# Mutating a minibinder against a DUF5370 family protein

The target is a DUF5370 family protein from Bacillaceae.

Target sequence: MGAIEQGGYRFEPEYSVLLQKGGLHVYKHGEFLEEIEFTFEGNSPNPEQLEQLVNSYLENHSHDDESFGQ

Starting binder sequence: PPPPYAFFLMKYKIIDIIAKIARNLRNGKDEAAAELLEELEKVLSEFSPETIRAMLEEIEREAREREEREEDEEEREFLRYFLEVIEYILAAA

The predicted pose of the binder on its target:
């Protein structure tokens, strides 16, 4: 799963099939900000699940950038 | 360089190496497991003993939670091998 760049942020997912857990690593302007932990089922996270995490993050942290993101 | 960045970046790589060690031990491939343990020790040498312990204890907690929820007995057994590798490393530190 590659990086997702949106809303002025970069999101890099990492995960463990064994533990059924992962972390979405959040960067802004090249600076690491935090990890968003998530769980999943199966052999990999669902891409739609990751998109929802990104969208939720952006709604809470990038409202001043929404004016051009359409 | 921020310590939290390096910790989060390496966590999942370390989990993968430990899983490979456990898989080889379960299959009786002791030489392959020993080689992987050497690789893991090299990766861990980049961190302080305190960081190593915190990281491994977090991974151990997550694996125990996963084991408690897992109903497939073969997967539960594999998680026990995984946990034994972690305990071995923690005891050596």
């Amino acid at each position: 799963m590659g990086a997702i760049e949106q809303g002025g942020y970069r999101f890099e997912p990492e995960y463990s099939v064994l533990l059924q857990k992962g972390g979405l690593h959040v960067y802004k302007h090249g600076e690491f900000l935090e990890e968003i932990e998530f769980t999943f089922e199966g052999n990999s996270p669902n891409p739609e699940q990751l998109e929802q995490l990104v969208n939720s993050y952006l709604e809470n942290h990038s409202h001043d950038d929404e004016s051009f993101g359409q | 360089p921020p310590p939290p960045y390096a910790f989060f970046l390496m966590k999942y790589k370390i989990i993968d190496i430990i899983a490979k060690i456990a898989r080889n031990l379960r299959n009786g491939k002791d030489e392959a497991a020993a080689e992987l343990l050497e690789e893991l020790e090299k990766v861990l040498s980049e961190f302080s003993p305190e960081t190593i312990r915190a990281m491994l204890e977090e991974i151990e907690r997550e694996a125990r939670e996963r084991e408690e929820r897992e109903e497939d007995e073969e997967e539960r057994e594999f998680l026990r091998y995984f946990l034994e590798v972690i305990e071995y490393i923690l005891a050596a530190a």

All structures and outcomes here are computed predictions, not measurements.

## Y12F/E39Q

Is Y12F/E39Q in the binder beneficial, detrimental or neutral?

Neutral, by prediction. The mutations remove a hydroxyl from helix 1 and a negative charge from helix 2. Neither this variant nor the start docks reliably, so contacts offer no explanation. The start remains the working design.

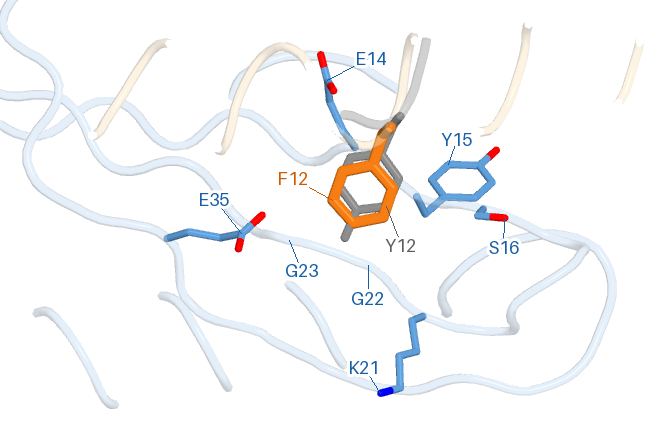
Y12F near target E14, Y15, S16 and G22, with the old side chain gray, the new one orange and target residues blue. These views use one predicted model apiece and draw its polar contacts as dashes; the discussion ignores those that don't recur across predictions.

## Y12H

Is Y12H worth making?

Probably not; binding is predicted to fall. Histidine brings a smaller, more polar ring, but without a dependable model of either complex, the cause is unclear.

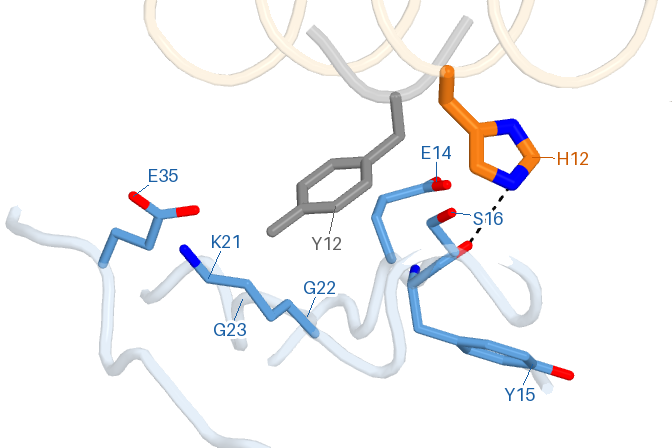
Y12H beside target E14, Y15, S16 and G22.

## Y12A/F78W

Y12A/F78W: keep or toss?

Toss; predicted binding worsens. The binder loses a ring on helix 1 and gets a larger one on helix 4. Its placement remains uncertain, and the two effects cannot be separated.

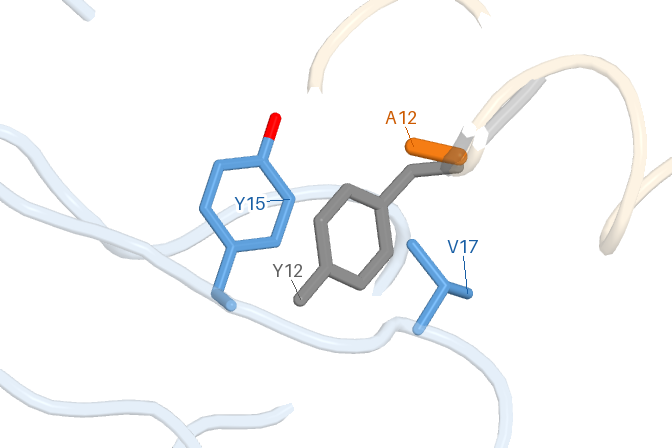
Y12A near target Y15 and V17, with the old binder laid onto the new pose.

## Y5F/K11E

Is Y5F/K11E a gain, a loss or a wash?

A predicted loss. Binder helix 1 sheds a hydroxyl and has a positive charge reversed, but there are no trustworthy contacts to show which matters.

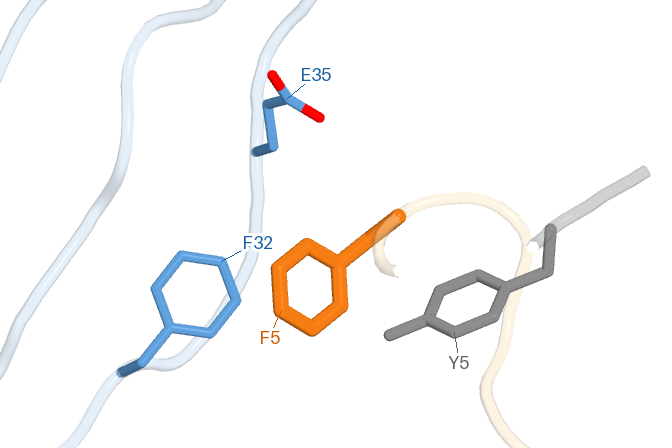
Y5F near target F32 and E35, with the old binder superimposed on the new pose.

## E62M

Does E62M compromise binding?

No, it is predicted to strengthen it. The binder now takes up a well-defined position, with M62 on helix 3 resting against target L19 and K21. Flexible, nonpolar methionine probably suits the leucine and the lysine's hydrocarbon stem better than glutamate, whose charge is costly to shield from water. E62M enters the working design.

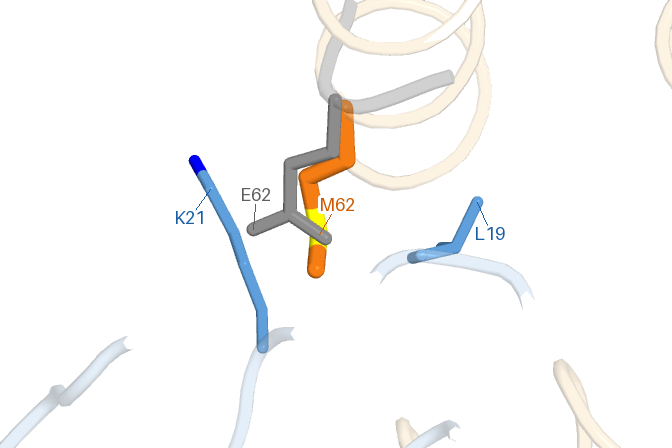
E62M beside target L19 and K21.

## Y5R/Y12R

Which describes Y5R/Y12R: beneficial, detrimental or neutral?

Detrimental, with a large predicted loss. In the working design, Y5 lies against target Y27 and F32. Binder Y12 nestles among target E14, Y15, S16 and G22, hydrogen-bonding to the G22 backbone. With both arginines, the binder can no longer be placed reliably. Lost aromatic packing is a plausible cause, though neither mutation can be blamed alone.

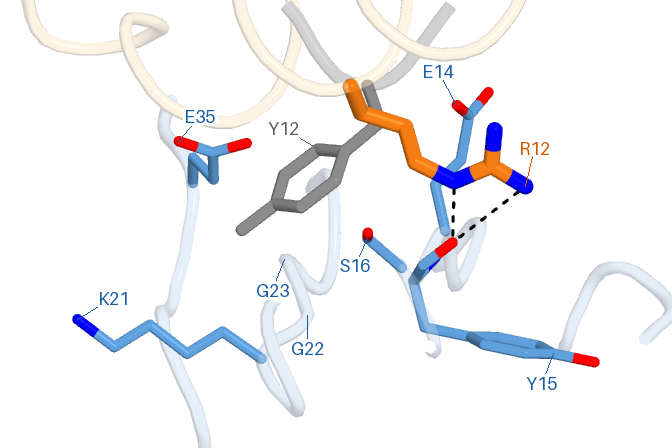
Y12R near target E14, Y15, S16 and G22.

## Y5K/E46K

Would Y5K/E46K be worthwhile?

Probably, yes; a gain in binding is predicted. Binder K5 gives up the tyrosine's contact with target Y27 but still leans on F32, adding a hydrogen bond to its backbone and a salt bridge with target E31. Binder L9 also comes into contact with target F32.

Lysine seems suited here, with a stem for the ring and a charged tip for the acid. Position 46 on helix 2 makes no lasting contact before or after, so Y5K is the likelier contributor, though it is untested alone. Both mutations join the working design.

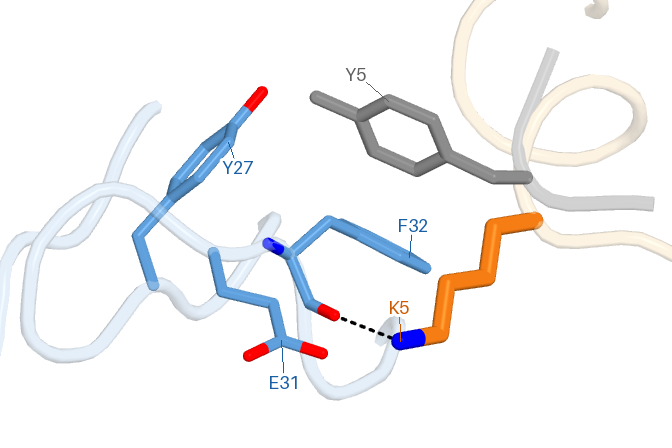
Y5K beside target Y27, E31 and F32.

## P49K

For binding, should P49K be kept or tossed?

Either; predicted binding is about the same. Neither proline nor lysine at this helix 3 position holds a contact with the target, which may explain the indifference. The working design retains P49.

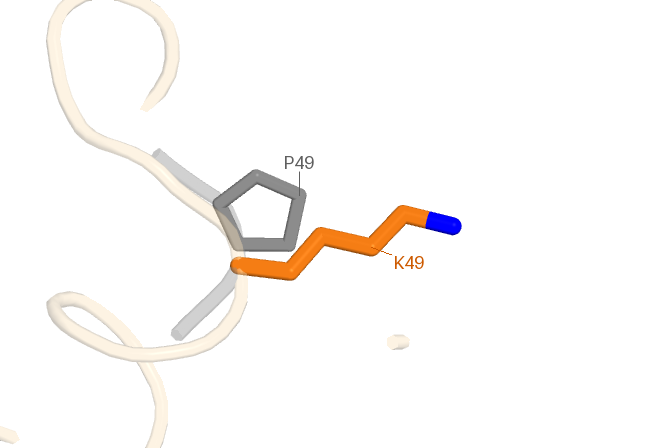
P49K, with no target residue near enough to draw.

## E65N

A quick check on E65N: gain, loss or wash?

A wash, as modelled. E65 on binder helix 3 forms a salt bridge with target K21, while asparagine finds no steady partner. The bridge apparently adds little, as often happens when water competes for the charges. E65 stays.

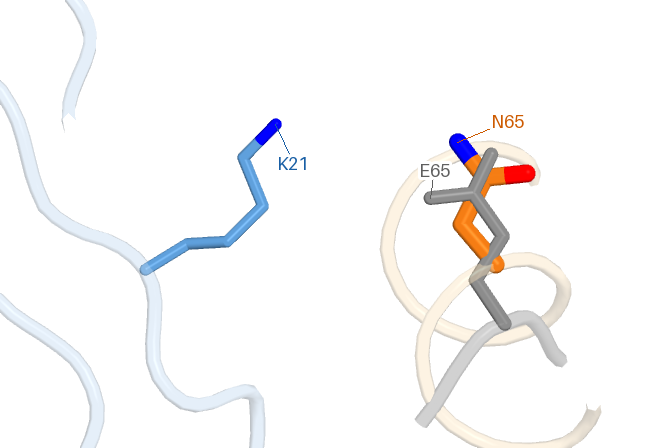
E65N beside target K21.

## L9I

Does L9I weaken binding?

No, predicted binding improves. Leucine on binder helix 1 touches target H25 and F32, whereas isoleucine touches only F32. Branching closer to the backbone may give a better fit against that ring, but the contacts alone do not explain the gain. L9I is carried forward.

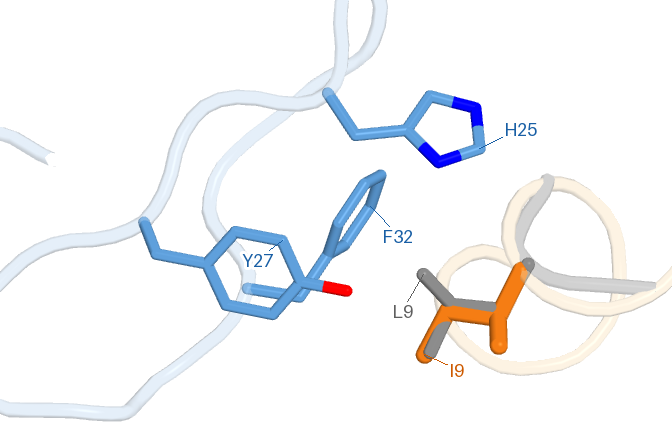
L9I near target H25, Y27 and F32.

## F8Y/Y12F

Would you call F8Y/Y12F beneficial, detrimental or neutral?

Detrimental, according to the prediction. Binder residue 8 on helix 1 still sits against target F32 and E35, but its backbone hydrogen bond to target H25 disappears. Binder F12 preserves the tyrosine's packing against target E14, Y15, S16, K21 and G22 and adds G23, yet lacks the hydroxyl that bonds to G22. Either lost bond could contribute. The working design is unchanged.

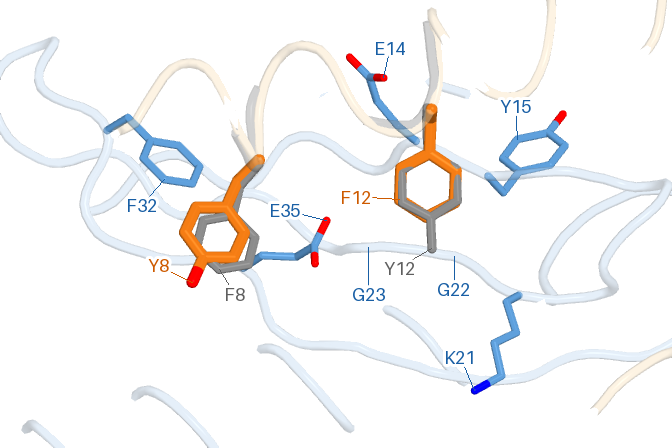
F8Y and Y12F among target E14, Y15, G22, F32 and E35.

## Y12F/E70T

Is Y12F/E70T worth adopting?

Not for binding; little change is expected. Binder F12 again trades the hydrogen bond to target G22 for contact with G23, and loop position 70 has no stable partner either way. Binder R61 also no longer sits near the like-charged target K21.

Unless these changes offset one another, the hydroxyl at position 12 looks dispensable, which casts suspicion on F8Y in the previous variant. Neither mutation is carried forward.

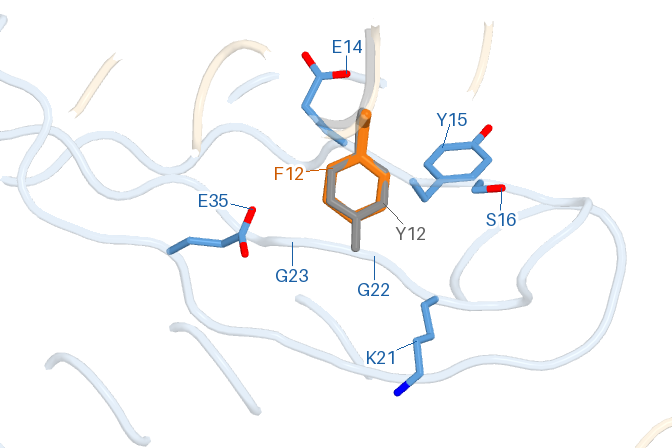
Y12F beside target E14, Y15, S16, K21, G22 and G23.

## R66N

R66N: keep it or toss it?

Toss it; computed binding weakens. R66 on binder helix 3 lies along target L19 and Q20. The shorter asparagine keeps L19 and hydrogen-bonds to the backbone of target L18, but loses Q20. Arginine's reach may be worth more than the new bond, even with binder R61 no longer close to target K21.

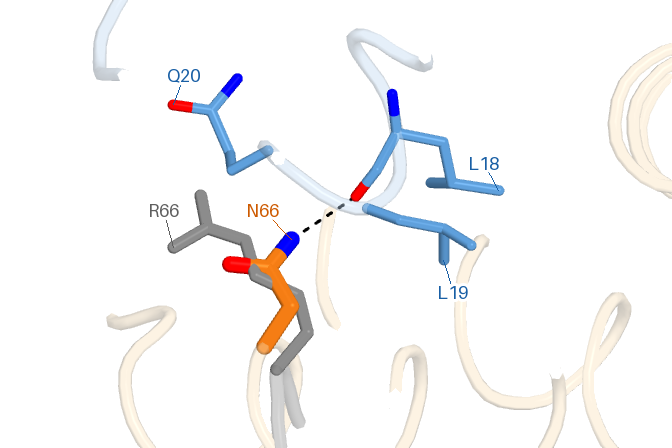
R66N near target L18, L19 and Q20.

## Y12F/T51D

Does Y12F/T51D come out as a gain, a loss or a wash?

A loss in predicted binding. Binder F12 makes the same trade as before, and position 51 on helix 3 has no persistent contact as either residue. Elsewhere, binder F8 loses its backbone hydrogen bond to target H25, and binder K13 its salt bridge with target E14. Since Y12F is tolerated alongside E70T, T51D may be disturbing the interface indirectly. The variant is set aside.

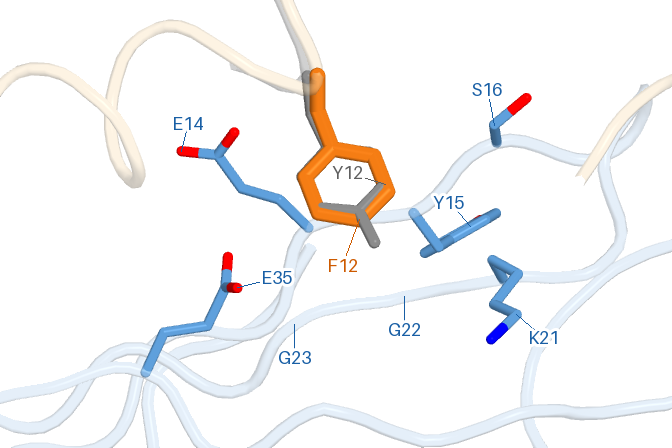
Y12F with target E14, Y15, S16, G22 and G23 around it.

## A19T/A93V

Is binding compromised by A19T/A93V?

No, it is expected to be stronger. Binder residue 19 on helix 1 only grazes target L18, as alanine or threonine, and residue 93 at the binder's end has no sustained contact in either form. The contacts do not account for the gain or show which mutation supplies it. Both enter the working design.

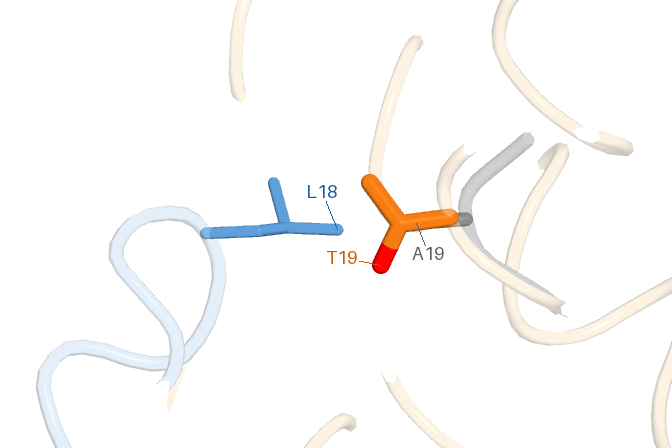
A19T beside target L18.

## R66Q/E75T

Beneficial, detrimental or neutral: which fits R66Q/E75T?

Detrimental, as computed. Binder Q66 meets target L19 and Q20, as arginine does, while position 75 on helix 4 just brushes target L18 before and after. These similar contacts leave the loss unexplained. Taken with R66N, it suggests that arginine's length or charge matters, although E75T may share the blame. Neither mutation is kept.

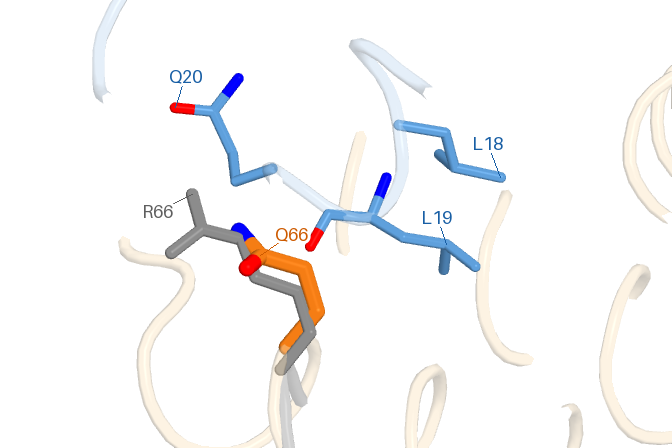
R66Q near target L18, L19 and Q20.

## Y5K/L9I/A19T/E46K/E62M/A93V

The best design overall carries these six mutations. It is predicted to bind far better than the start, with a confidently modelled interface.

Final binder sequence: PPPPKAFFIMKYKIIDIITKIARNLRNGKDEAAAELLEELEKVLSKFSPETIRAMLEEIERMAREREEREEDEEEREFLRYFLEVIEYILAAV

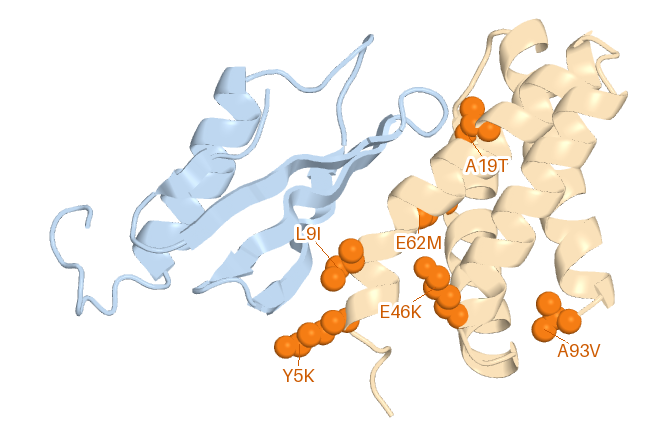
The whole final complex, with the target pale blue, the binder pale orange and side chains that differ from the start as orange spheres.

## What this target wants from a binder

Along the target's strands, the predictions favor a helix 1 that combines nonpolar packing with positive charge. Binder K5, F8 and I9 gather around target F32, with isoleucine preferred over leucine at position 9. Position 12 suits tyrosine, and apparently tolerates phenylalanine, against target E14 to S16, K21 and G22. Lysines meet the target's acids: binder K5 pairs with E31, K11 with E35 and E37, and K13 with E14.

At the target's L18 and L19 loop, the predictions favor long or hydrophobic side chains. Binder M62 has the clearest support, and R66 fares better than asparagine. Binder I15, F78, L79 and F82 complete the modelled packing, though no variant tests them.

The predictions argue against glutamate at binder position 62, histidine at 12 and shorter amides at 66. Alanine or arginine at 12, tyrosine at 8, glutamate at 11 and aspartate at 51 are also suspect, but that evidence comes only from paired mutations.